The binder covered a short helix on the target, the loop that followed it, and a neighbouring loop from further along the chain. The target was an RNase H type-1 domain-containing protein from Cyanobacteriota, and the binder was an antibody Fv. Every structure and binding outcome here came from computation, not experiment.

Target sequence: MIFNDLPGAEVVLPGLSDLQSGESNTIGALLIAIAATRLTEAGLDIQKYHLVSEPELTLYARLQDERQDAYPHYNALLNRLNSFCNALELNYKYKPSNNALEPGDTYYGKKYNA

Starting design: VH: QVQLQESGPGLVKPSETLSLTCTVSGFSSIFYSYHWVRQAPGKGLEWLGVILVAERTYYNTPFTSRLTISVDTSKNQFSLKLSSVTAADTAVYYCARATFTPFQHWGQGTLVTVSS VL: EIVLTQSPDFQSVTPKEKVTITCRASQSVDSFLHWYQQKPDQSPKLLIKHASTLQSGIPSRFSGSGSGTDFTLTINSLEAEDAATYYCQQFRNKRATFGQGTKLEIK

Predicted complex (target, then binder):
């Protein structure tokens, strides 16, 4: 399973690596915080210790400081995040064939057993 | 549960490349980060570097010119290569897995001696 | 680089006493500070994560506190098996570091 190919991966995967390296205030990390419940339900192990408590407000304020078009950009980021979550949830619903995964492989936070 | 196991040569000659592999049961490149840590005899722990989601890597500053960490997802492995070794690189080398920032799981460690 | 300085470097302690080990960070690490125990010839073992959260399977006599730059590991009523070296670790700003370690011995 290649998560890099899901729509919106370009904003989500950098956010995960930021949290994995102790950075919680990047645009990507804030997007993860916005979708934390949804990502966790889809199988990503998002731990609360790394999440900013008001990520929507924090992200929007940061975009306002950096750009004239903060609102359309904010919505574009959320749309890409939603696309990733939608695609992830669909892939969670459709289990891969035994040829797609090996025993011990992990997808959506779950170990494949054949 | 999850198990990590280091493997590689225990003896490396000065100026050569130290190469180690860590095999991980339950490997996942999207959910976990994978670290190398070493401990010289009688000394404390020294973090070497990490490989994160999408194969992003960060290295401890003294090692940026000599260290490469890589992953082979088909074998559930990640690897360390440390070039141009000296006696100062003699240590027990540990691999570790983190859920974000704490290192929850550690391998048993492997001693690598740099000697002529 | 964020430097972690532990105190003391070494302590000889009597069983059932309370032990306090400190870790000071050169910059704020918020709550991204973790504690490990290492016994001779063994791998480190995670004790406390995120400053104060006890790792599963660790006895309740261990506790942690602090945030920002000043952190404390406490062992209430020390047991003989707690003789080990203890390390703090941070992972903020893309680079992890360890404290120099605190060795506890039993009198």
């Amino acid at each position: 399973m290649i998560f890099n190919d899901l729509p919106g991966a370009e904003v989500v995967l950098p956010g995960l690596s930021d949290l994995q390296s102790g950075e919680s205030n990047t645009i990507g990390a804030l997007l993860i915080a916005i979708a934390a419940t949804r990502l966790t339900e889809a199988g990503l192990d998002i731990q609360k210790y790394h999440l900013v408590s008001e990520p929507e407000l924090t992200l929007y304020a940061r975009l306002q400081d950096e750009r004239q078009d903060a609102y359309p950009h904010y919505n574009a980021l959320l749309n890409r995040l939603n696309s990733f979550c939608n695609a992830l949830e669909l892939n969670y619903k459709y289990k891969p064939s035994n040829n797609a995964l090996e025993p011990g492989d992990t997808y959506y936070g779950k170990k494949y057993n054949a | 549960q999850v198990q990590l196991q280091e493997s590689g040569p225990g003896l490396v000659k000065p100026s050569e490349t130290l190469s180690l592999t860590c095999t991980v049961s339950g490997f996942s490149s999207i959910f976990y980060s994978y670290h190398w840590v070493r401990q010289a005899p009688g000394k404390g722990l020294e973090w070497l570097g990490v490989i994160l989601v999408a194969e992003r890597t960060y290295y401890n500053t003294p090692f940026t010119s000599r260290l490469t960490i890589s992953v082979d997802t088909s074998k559930n492995q990640f690897s360390l290569k440390l070039s141009s070794v000296t006696a100062a690189d003699t240590a027990v080398y540990y691999c570790a897995r983190a859920t974000f920032t704490p290192f929850q799981h550690w391998g048993q460690g492997t001693l690598v001696t740099v000697s002529s | 680089e964020i430097v972690l300085t532990q105190s003391p470097d070494f302590q000889s302690v009597t069983p059932k006493e309370k032990v306090t080990i400190t870790c000071r960070a050169s910059q704020s690490v918020d709550s991204f500070l973790h504690w490990y125990q290492q016994k001779p010839d063994q791998s480190p073992k995670l004790l406390i994560k995120h400053a104060s959260t006890l790792q599963s399977g660790i006895p309740s006599r261990f506790s942690g506190s602090g945030s920002g730059t000043d952190f404390t590991l406490t062992i209430n009523s020390l047991e003989a098996e707690d003789a080990a070296t203890y390390y703090c670790q941070q992972f903020r700003n893309k680079r992890a570091t360890f404290g120099q370690g605190t060795k506890l011995e039993i009198k």

Residues are numbered sequentially along each chain, not by an antibody scheme. At the start, heavy CDR2 lay against target Leu16 to Ser21, heavy CDR3 bridged that helix and the loop around target Gln47, and the light chain met target Ser21 to Glu23, Tyr49 and His50. Each variant was made from the best design up to that point, called the parent.

Light Phe91 to Thr and light Arg92 to Gln replaced a ring resting on target Ser21 and a residue grazing target Ser21 and Gly22. Under this variant, interaction was predicted to be strongly disfavoured, and the parent stayed. No reliable pose emerged, so contacts could not explain the result, though removing the ring may have left a gap.

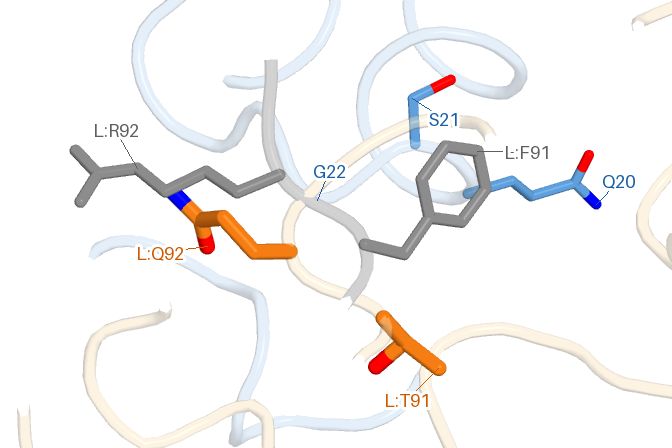
Light Phe91 to Thr and Arg92 to Gln by target Gln20, Ser21 and Gly22, with old side chains gray, new ones orange and the target blue. Each close-up shows one of several predicted models, with close polar atoms joined by dashes; the text counts only contacts that most of the models share.

Heavy Ala54 to Asp changed a residue that only brushed target Asn4. The predicted interaction benefited, and this became the parent. In a shifted pose, the aspartate lay against target Leu13 and Ser17, with both backbone and side-chain hydrogen bonds to the serine. Heavy Arg56 also gained a bond to the target Pro14 backbone. A short acceptor beside the serine hydroxyl probably helped seat the loop on the helix.

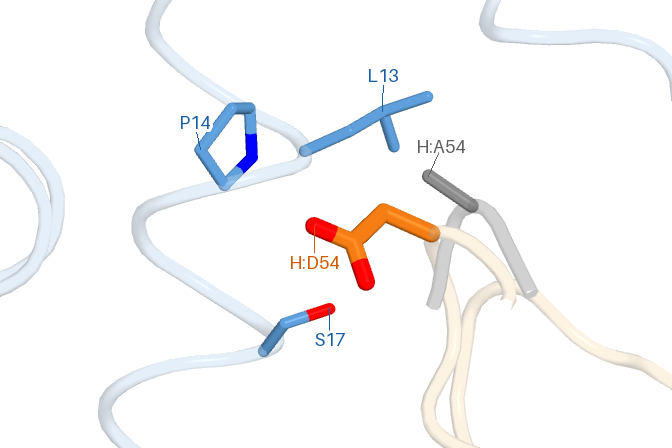
Heavy Ala54 to Asp by target Leu13, Pro14 and Ser17, with the old binder overlaid on the new pose.

Heavy Gly26 to Thr came with heavy Val53 to His. The glycine had no lasting contact, while the valine sat against target Leu16, Ser17 and Gln20, its backbone bonded to that glutamine. Relative to the parent, predicted binding was much weaker, and the pair was dropped. The complex could not be placed with confidence. Histidine may have crowded the helix, but neither change was isolated.

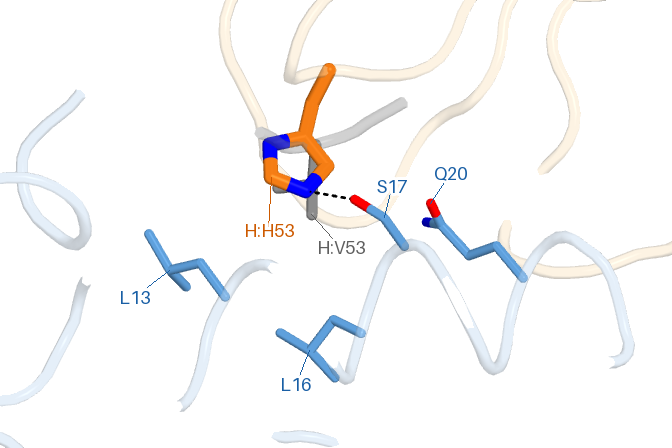
Heavy Val53 to His by target Leu13, Leu16, Ser17 and Gln20.

Heavy Tyr32 to Gln was paired with light Arg92 to Leu. The tyrosine's backbone had hydrogen-bonded to target Gln20, and the arginine to the target Gly22 backbone. Interaction was strongly disfavoured in the model, and the parent stood. Heavy Gln32 hardly reached target Gln20, and light Leu92 touched target Gly22 without bonding. Losing both polar links plausibly outweighed the contacts gained as the pose moved.

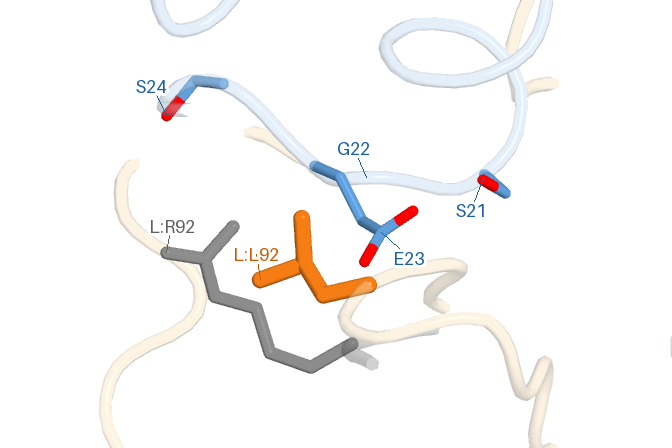
Light Arg92 to Leu by target Ser21 through Ser24.

Heavy Asp54 to Glu and heavy Arg56 to Lys altered the residues bonded to target Ser17 and to target Pro14 and Asp18, respectively. The computed interaction suffered, and neither was kept. The glutamate retained only packing against target Leu13, and the lysine found no steady partner, ending the salt bridge to target Asp18. Since both charges were conserved, reach and bonding geometry seemed to matter.

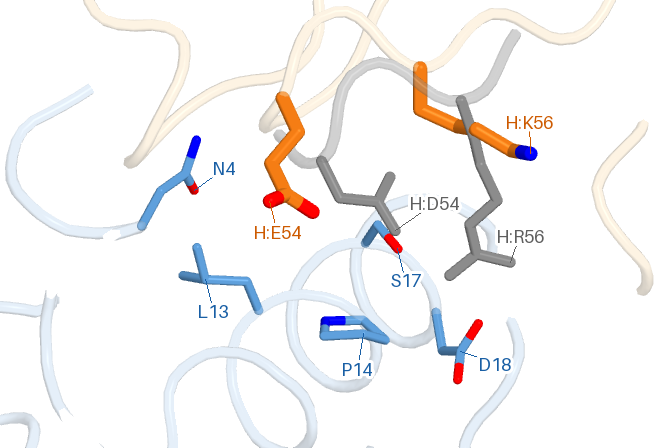
Heavy Asp54 to Glu and Arg56 to Lys by target Leu13, Pro14, Ser17 and Asp18.

Heavy Ser33 to Thr changed a neighbour of target Gln20, while light Phe32 to Gln replaced a ring lying on target Gly22 and His50. Together they made predicted binding much weaker than the parent's and were discarded. The threonine still met target Gln20, but the glutamine only skimmed target Tyr49 and His50. Lost aromatic packing was a likely cause, though the threonine's extra methyl could have contributed.

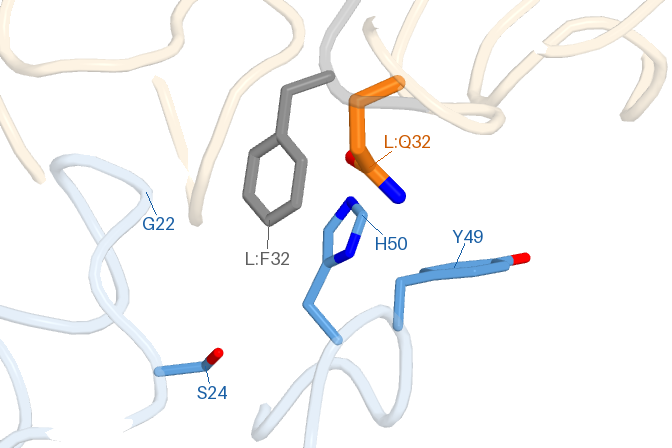
Light Phe32 to Gln by target Gly22, Ser24, Tyr49 and His50.

Heavy Phe31 to Leu and heavy Ser33 to Asn replaced residues touching target Leu44 and Gln20, respectively. Under this variant, modelled interaction was strongly disfavoured, so the parent remained. The leucine found target Phe3, Leu16 and Gln20, but the asparagine scarcely met that glutamine, and heavy Ile30, Leu52 and Asp54 each lost packing. The pair may have unsettled both heavy loops along the helix.

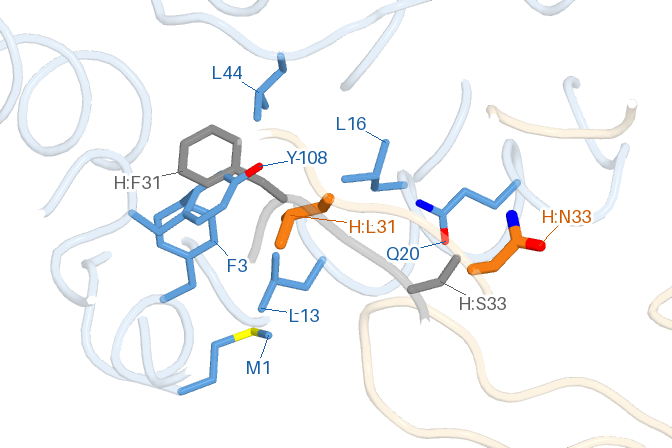
Heavy Phe31 to Leu and Ser33 to Asn by target Phe3, Leu16, Gln20 and Leu44.

Heavy Leu52 to His changed a side chain nestled against target Ser17, Gln20 and Ser21. The predicted interaction suffered greatly, and leucine was retained. Histidine kept those neighbours and hydrogen-bonded to the latter two, but the pose moved, costing heavy Asp54 its backbone bond to target Ser17 and heavy Tyr58 its contact with target Ser21. New bonds apparently did not repay a poorer fit around them.

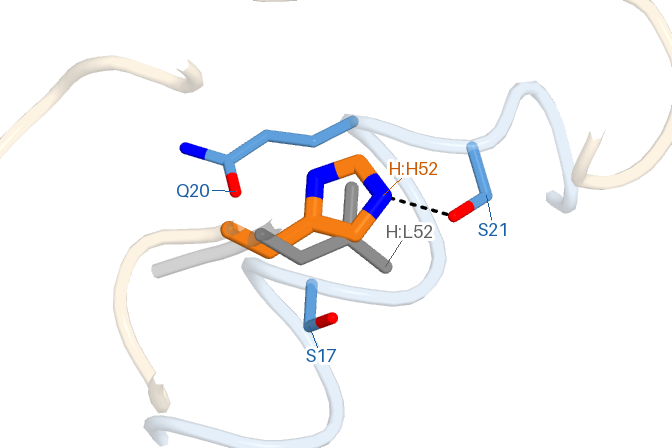
Heavy Leu52 to His by target Ser17, Gln20 and Ser21.

Light Phe32 to Tyr added a hydroxyl to the ring on target Gly22 and His50. Relative to the parent, it made predicted binding stronger and was carried forward. The ring kept both contacts, while a shift in pose gave light Asn93 a backbone-to-backbone bond with target Ser21. The hydroxyl had no evident target partner, so its benefit may have been indirect.

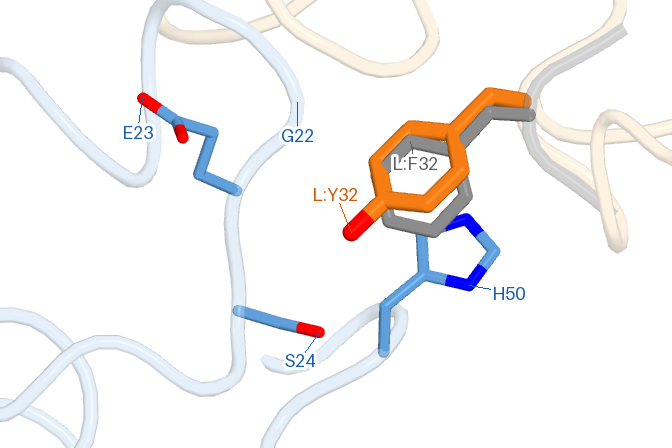
Light Phe32 to Tyr by target Gly22, Glu23, Ser24 and His50.

Light Thr53 to Val changed a residue leaning on target Tyr49. Under this variant, predicted interaction was essentially unaffected, and threonine stayed. Valine, similar in shape, made the same contact, suggesting that the hydroxyl contributed little.

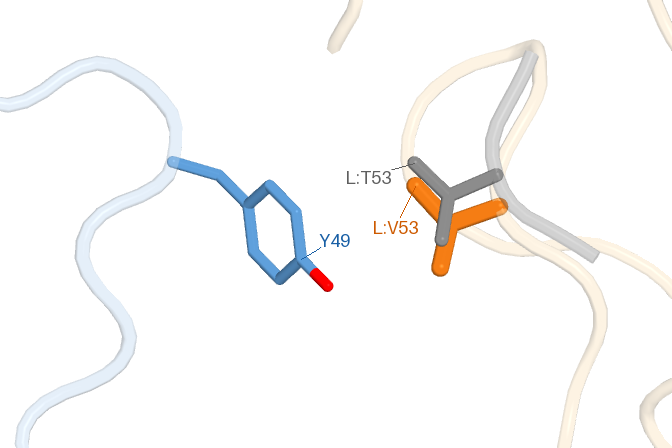
Light Thr53 to Val by target Tyr49.

Heavy Asp54 to Ser came with heavy Thr99 to Tyr. The aspartate had held target Leu13 and Ser17, while the threonine grazed target Gln20, Asp45 and Gln47. The modelled interaction suffered greatly, and both were left behind. Serine kept the bonds to target Ser17 but lost the packing, and tyrosine bonded to target Asp45 and met Gln47. Either a looser hold on the helix or displacement by the tyrosine could have been responsible.

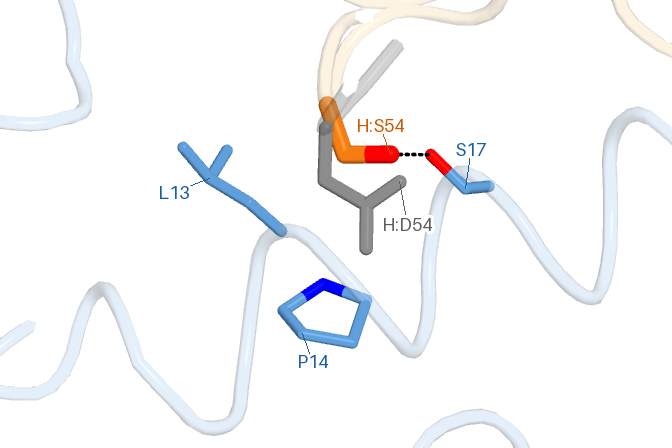
Heavy Asp54 to Ser by target Leu13, Pro14 and Ser17.

Heavy Thr99 to Phe was combined with heavy Phe100 to Tyr. The threonine had only those glancing contacts, whereas the old ring lay among target Leu19, Gln20, Ile46 and Gln47. Predicted binding was stronger than the parent's, and both changes were adopted. Heavy Phe99 rested on target Asp45, and heavy Tyr100 preserved its packing while bonding to that aspartate's backbone. Both plausibly extended the hold on this loop, though their shares were not separated.

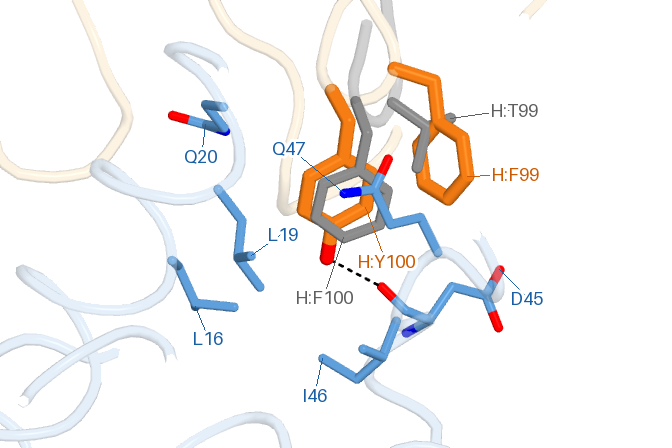
Heavy Thr99 to Phe and Phe100 to Tyr by target Leu19, Gln20 and Asp45 through Gln47.

Heavy Tyr100 to His replaced that same bridging ring, and light Thr53 to Ile replaced a residue now hydrogen-bonded to target Tyr49. Interaction was predicted to be disfavoured, and the parent stayed. Histidine touched target Leu19 and Gln47 and bonded to the latter's backbone, but lost target Gln20, Asp45 and Ile46. Isoleucine met target Tyr49 without bonding. Valine's earlier tolerance there hinted at the smaller ring as the cause, without proving it.

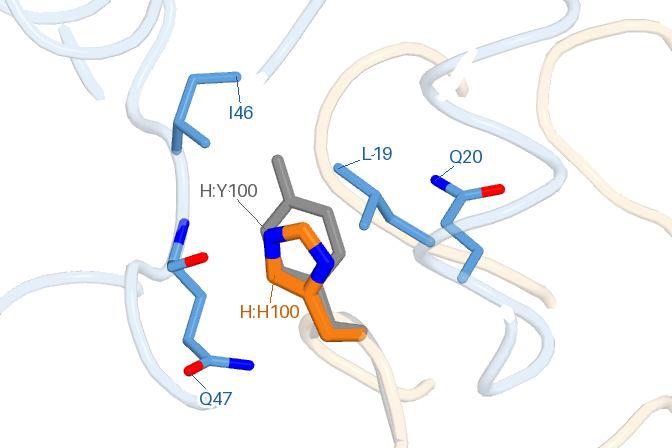
Heavy Tyr100 to His by target Leu19, Gln20, Ile46 and Gln47, with the old binder overlaid on the new pose.

Heavy Ser29 to Asn changed a residue with no regular target partner. The computed interaction was about the same, and serine was kept. Asparagine brushed target Tyr92 and Tyr108, while heavy Phe31 lost a backbone bond to target Gln20. The position seemed too peripheral to offer much.

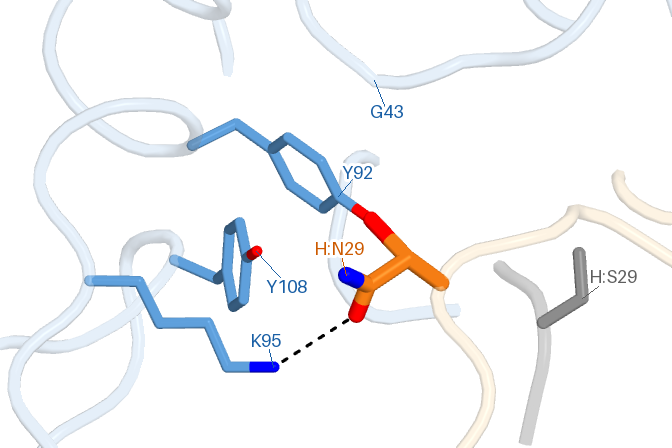
Heavy Ser29 to Asn by target Gly43, Tyr92, Lys95 and Tyr108, with the old binder overlaid on the new pose.

Heavy Glu55 to Leu removed a charge that had no stable contact with the target. Predicted binding was neither clearly stronger nor weaker, so the parent stood. Leucine found no partner either, which probably explained the indifference.

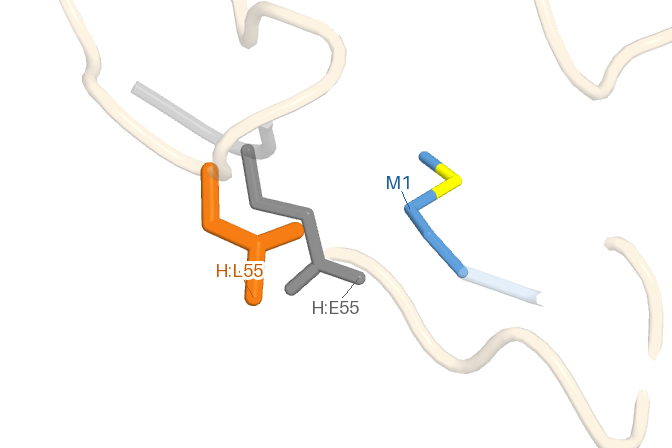
Heavy Glu55 to Leu with target Met1.

Light Lys94 to His changed a residue that lay along target Glu23 and paired backbones with target Ser21. Under this variant, predicted interaction was strongly disfavoured, and lysine remained. Histidine bonded to target Asp18 and Ser21, but both original contacts vanished, and heavy Ser33 and Leu52 came off target Gln20. The flexible, positive lysine probably suited the nearby glutamate and the backbone pairing better.

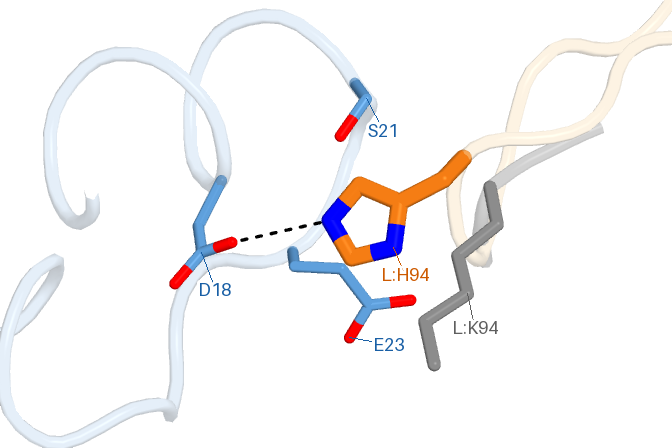
Light Lys94 to His by target Asp18, Ser21 and Glu23.

Heavy Gly26 to Leu added a side chain at a position without steady target contact. The modelled interaction suffered, and glycine was kept. Leucine also stayed clear of the target, yet the pose shifted: heavy Phe31 traded target Phe3 and Gln20 for Asp45, and heavy Asp54 left target Leu13. Glycine may have allowed a loop shape that larger residues resisted, consistent with the earlier threonine variant.

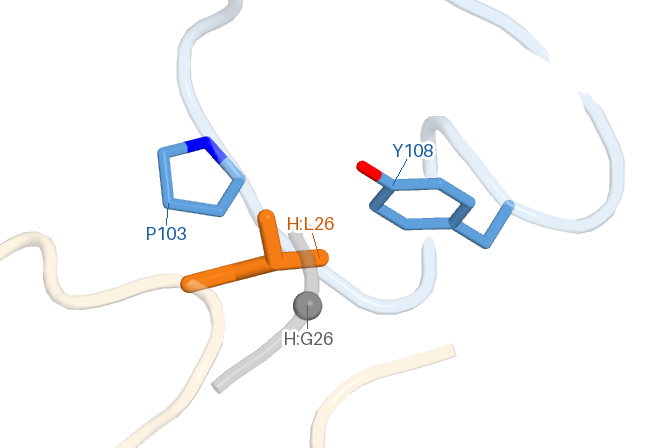
Heavy Gly26 to Leu with target Pro103 and Tyr108, the old binder overlaid on the new pose.

Heavy Glu55 to Met again replaced the glutamate that lacked a target partner. Relative to the parent, predicted binding was about equal, and the change was not adopted. Methionine made no lasting contact, although heavy Asp54 reached target Pro14 as the pose moved. As with leucine, the side chain appeared to lie outside the interface.

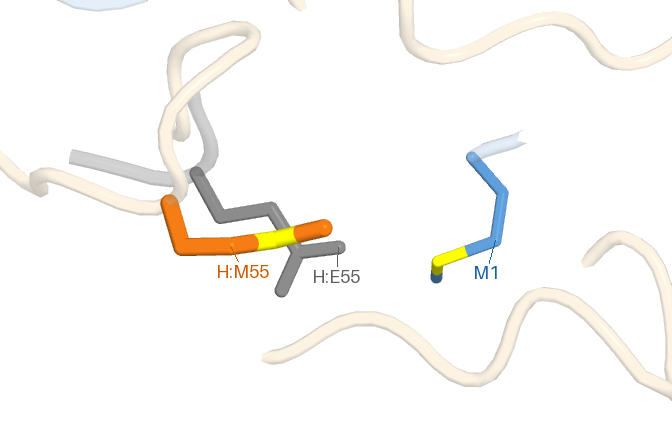
Heavy Glu55 to Met with target Met1.

The best design overall carried heavy Ala54 to Asp, heavy Thr99 to Phe, heavy Phe100 to Tyr and light Phe32 to Tyr. Its predicted binding was far better than the starting design's, and its interface was modelled with confidence.

Final design: VH: QVQLQESGPGLVKPSETLSLTCTVSGFSSIFYSYHWVRQAPGKGLEWLGVILVDERTYYNTPFTSRLTISVDTSKNQFSLKLSSVTAADTAVYYCARAFYTPFQHWGQGTLVTVSS VL: EIVLTQSPDFQSVTPKEKVTITCRASQSVDSYLHWYQQKPDQSPKLLIKHASTLQSGIPSRFSGSGSGTDFTLTINSLEAEDAATYYCQQFRNKRATFGQGTKLEIK

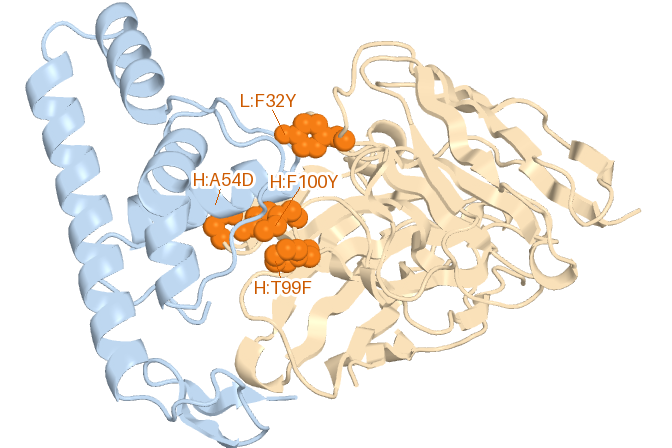
The whole final complex, with the target pale blue, the binder pale orange and side chains differing from the start as orange spheres.

The predictions favoured a binder that fitted closely around target Ser17, Gln20 and Ser21. Along that helix they preferred aliphatic side chains at heavy Leu52 and Val53, a short acceptor at heavy Asp54, and the reach of heavy Arg56 to target Pro14 and Asp18. In the following loop, they favoured backbone pairing through light Asn93 and Lys94.

Aromatic rings carried much of the rest: heavy Phe31 near target Phe3 and Leu44, heavy Phe99 and Tyr100 at the target Asp45 loop, light Tyr32 on target Gly22 and His50, and light Phe91 on target Ser21. Among these interface positions, only heavy 52 and 54 and light 32 and 94 were changed alone, so the other preferences were less certain. Heavy 29 and 55 and light 53 tolerated the single changes tried.

The predictions argued against shrinking the rings, enlarging heavy Gly26 or possibly heavy Ser33, putting histidine into established contacts, and treating like charges as interchangeable. They favoured added polar groups where the surrounding packing and backbone bonds largely survived.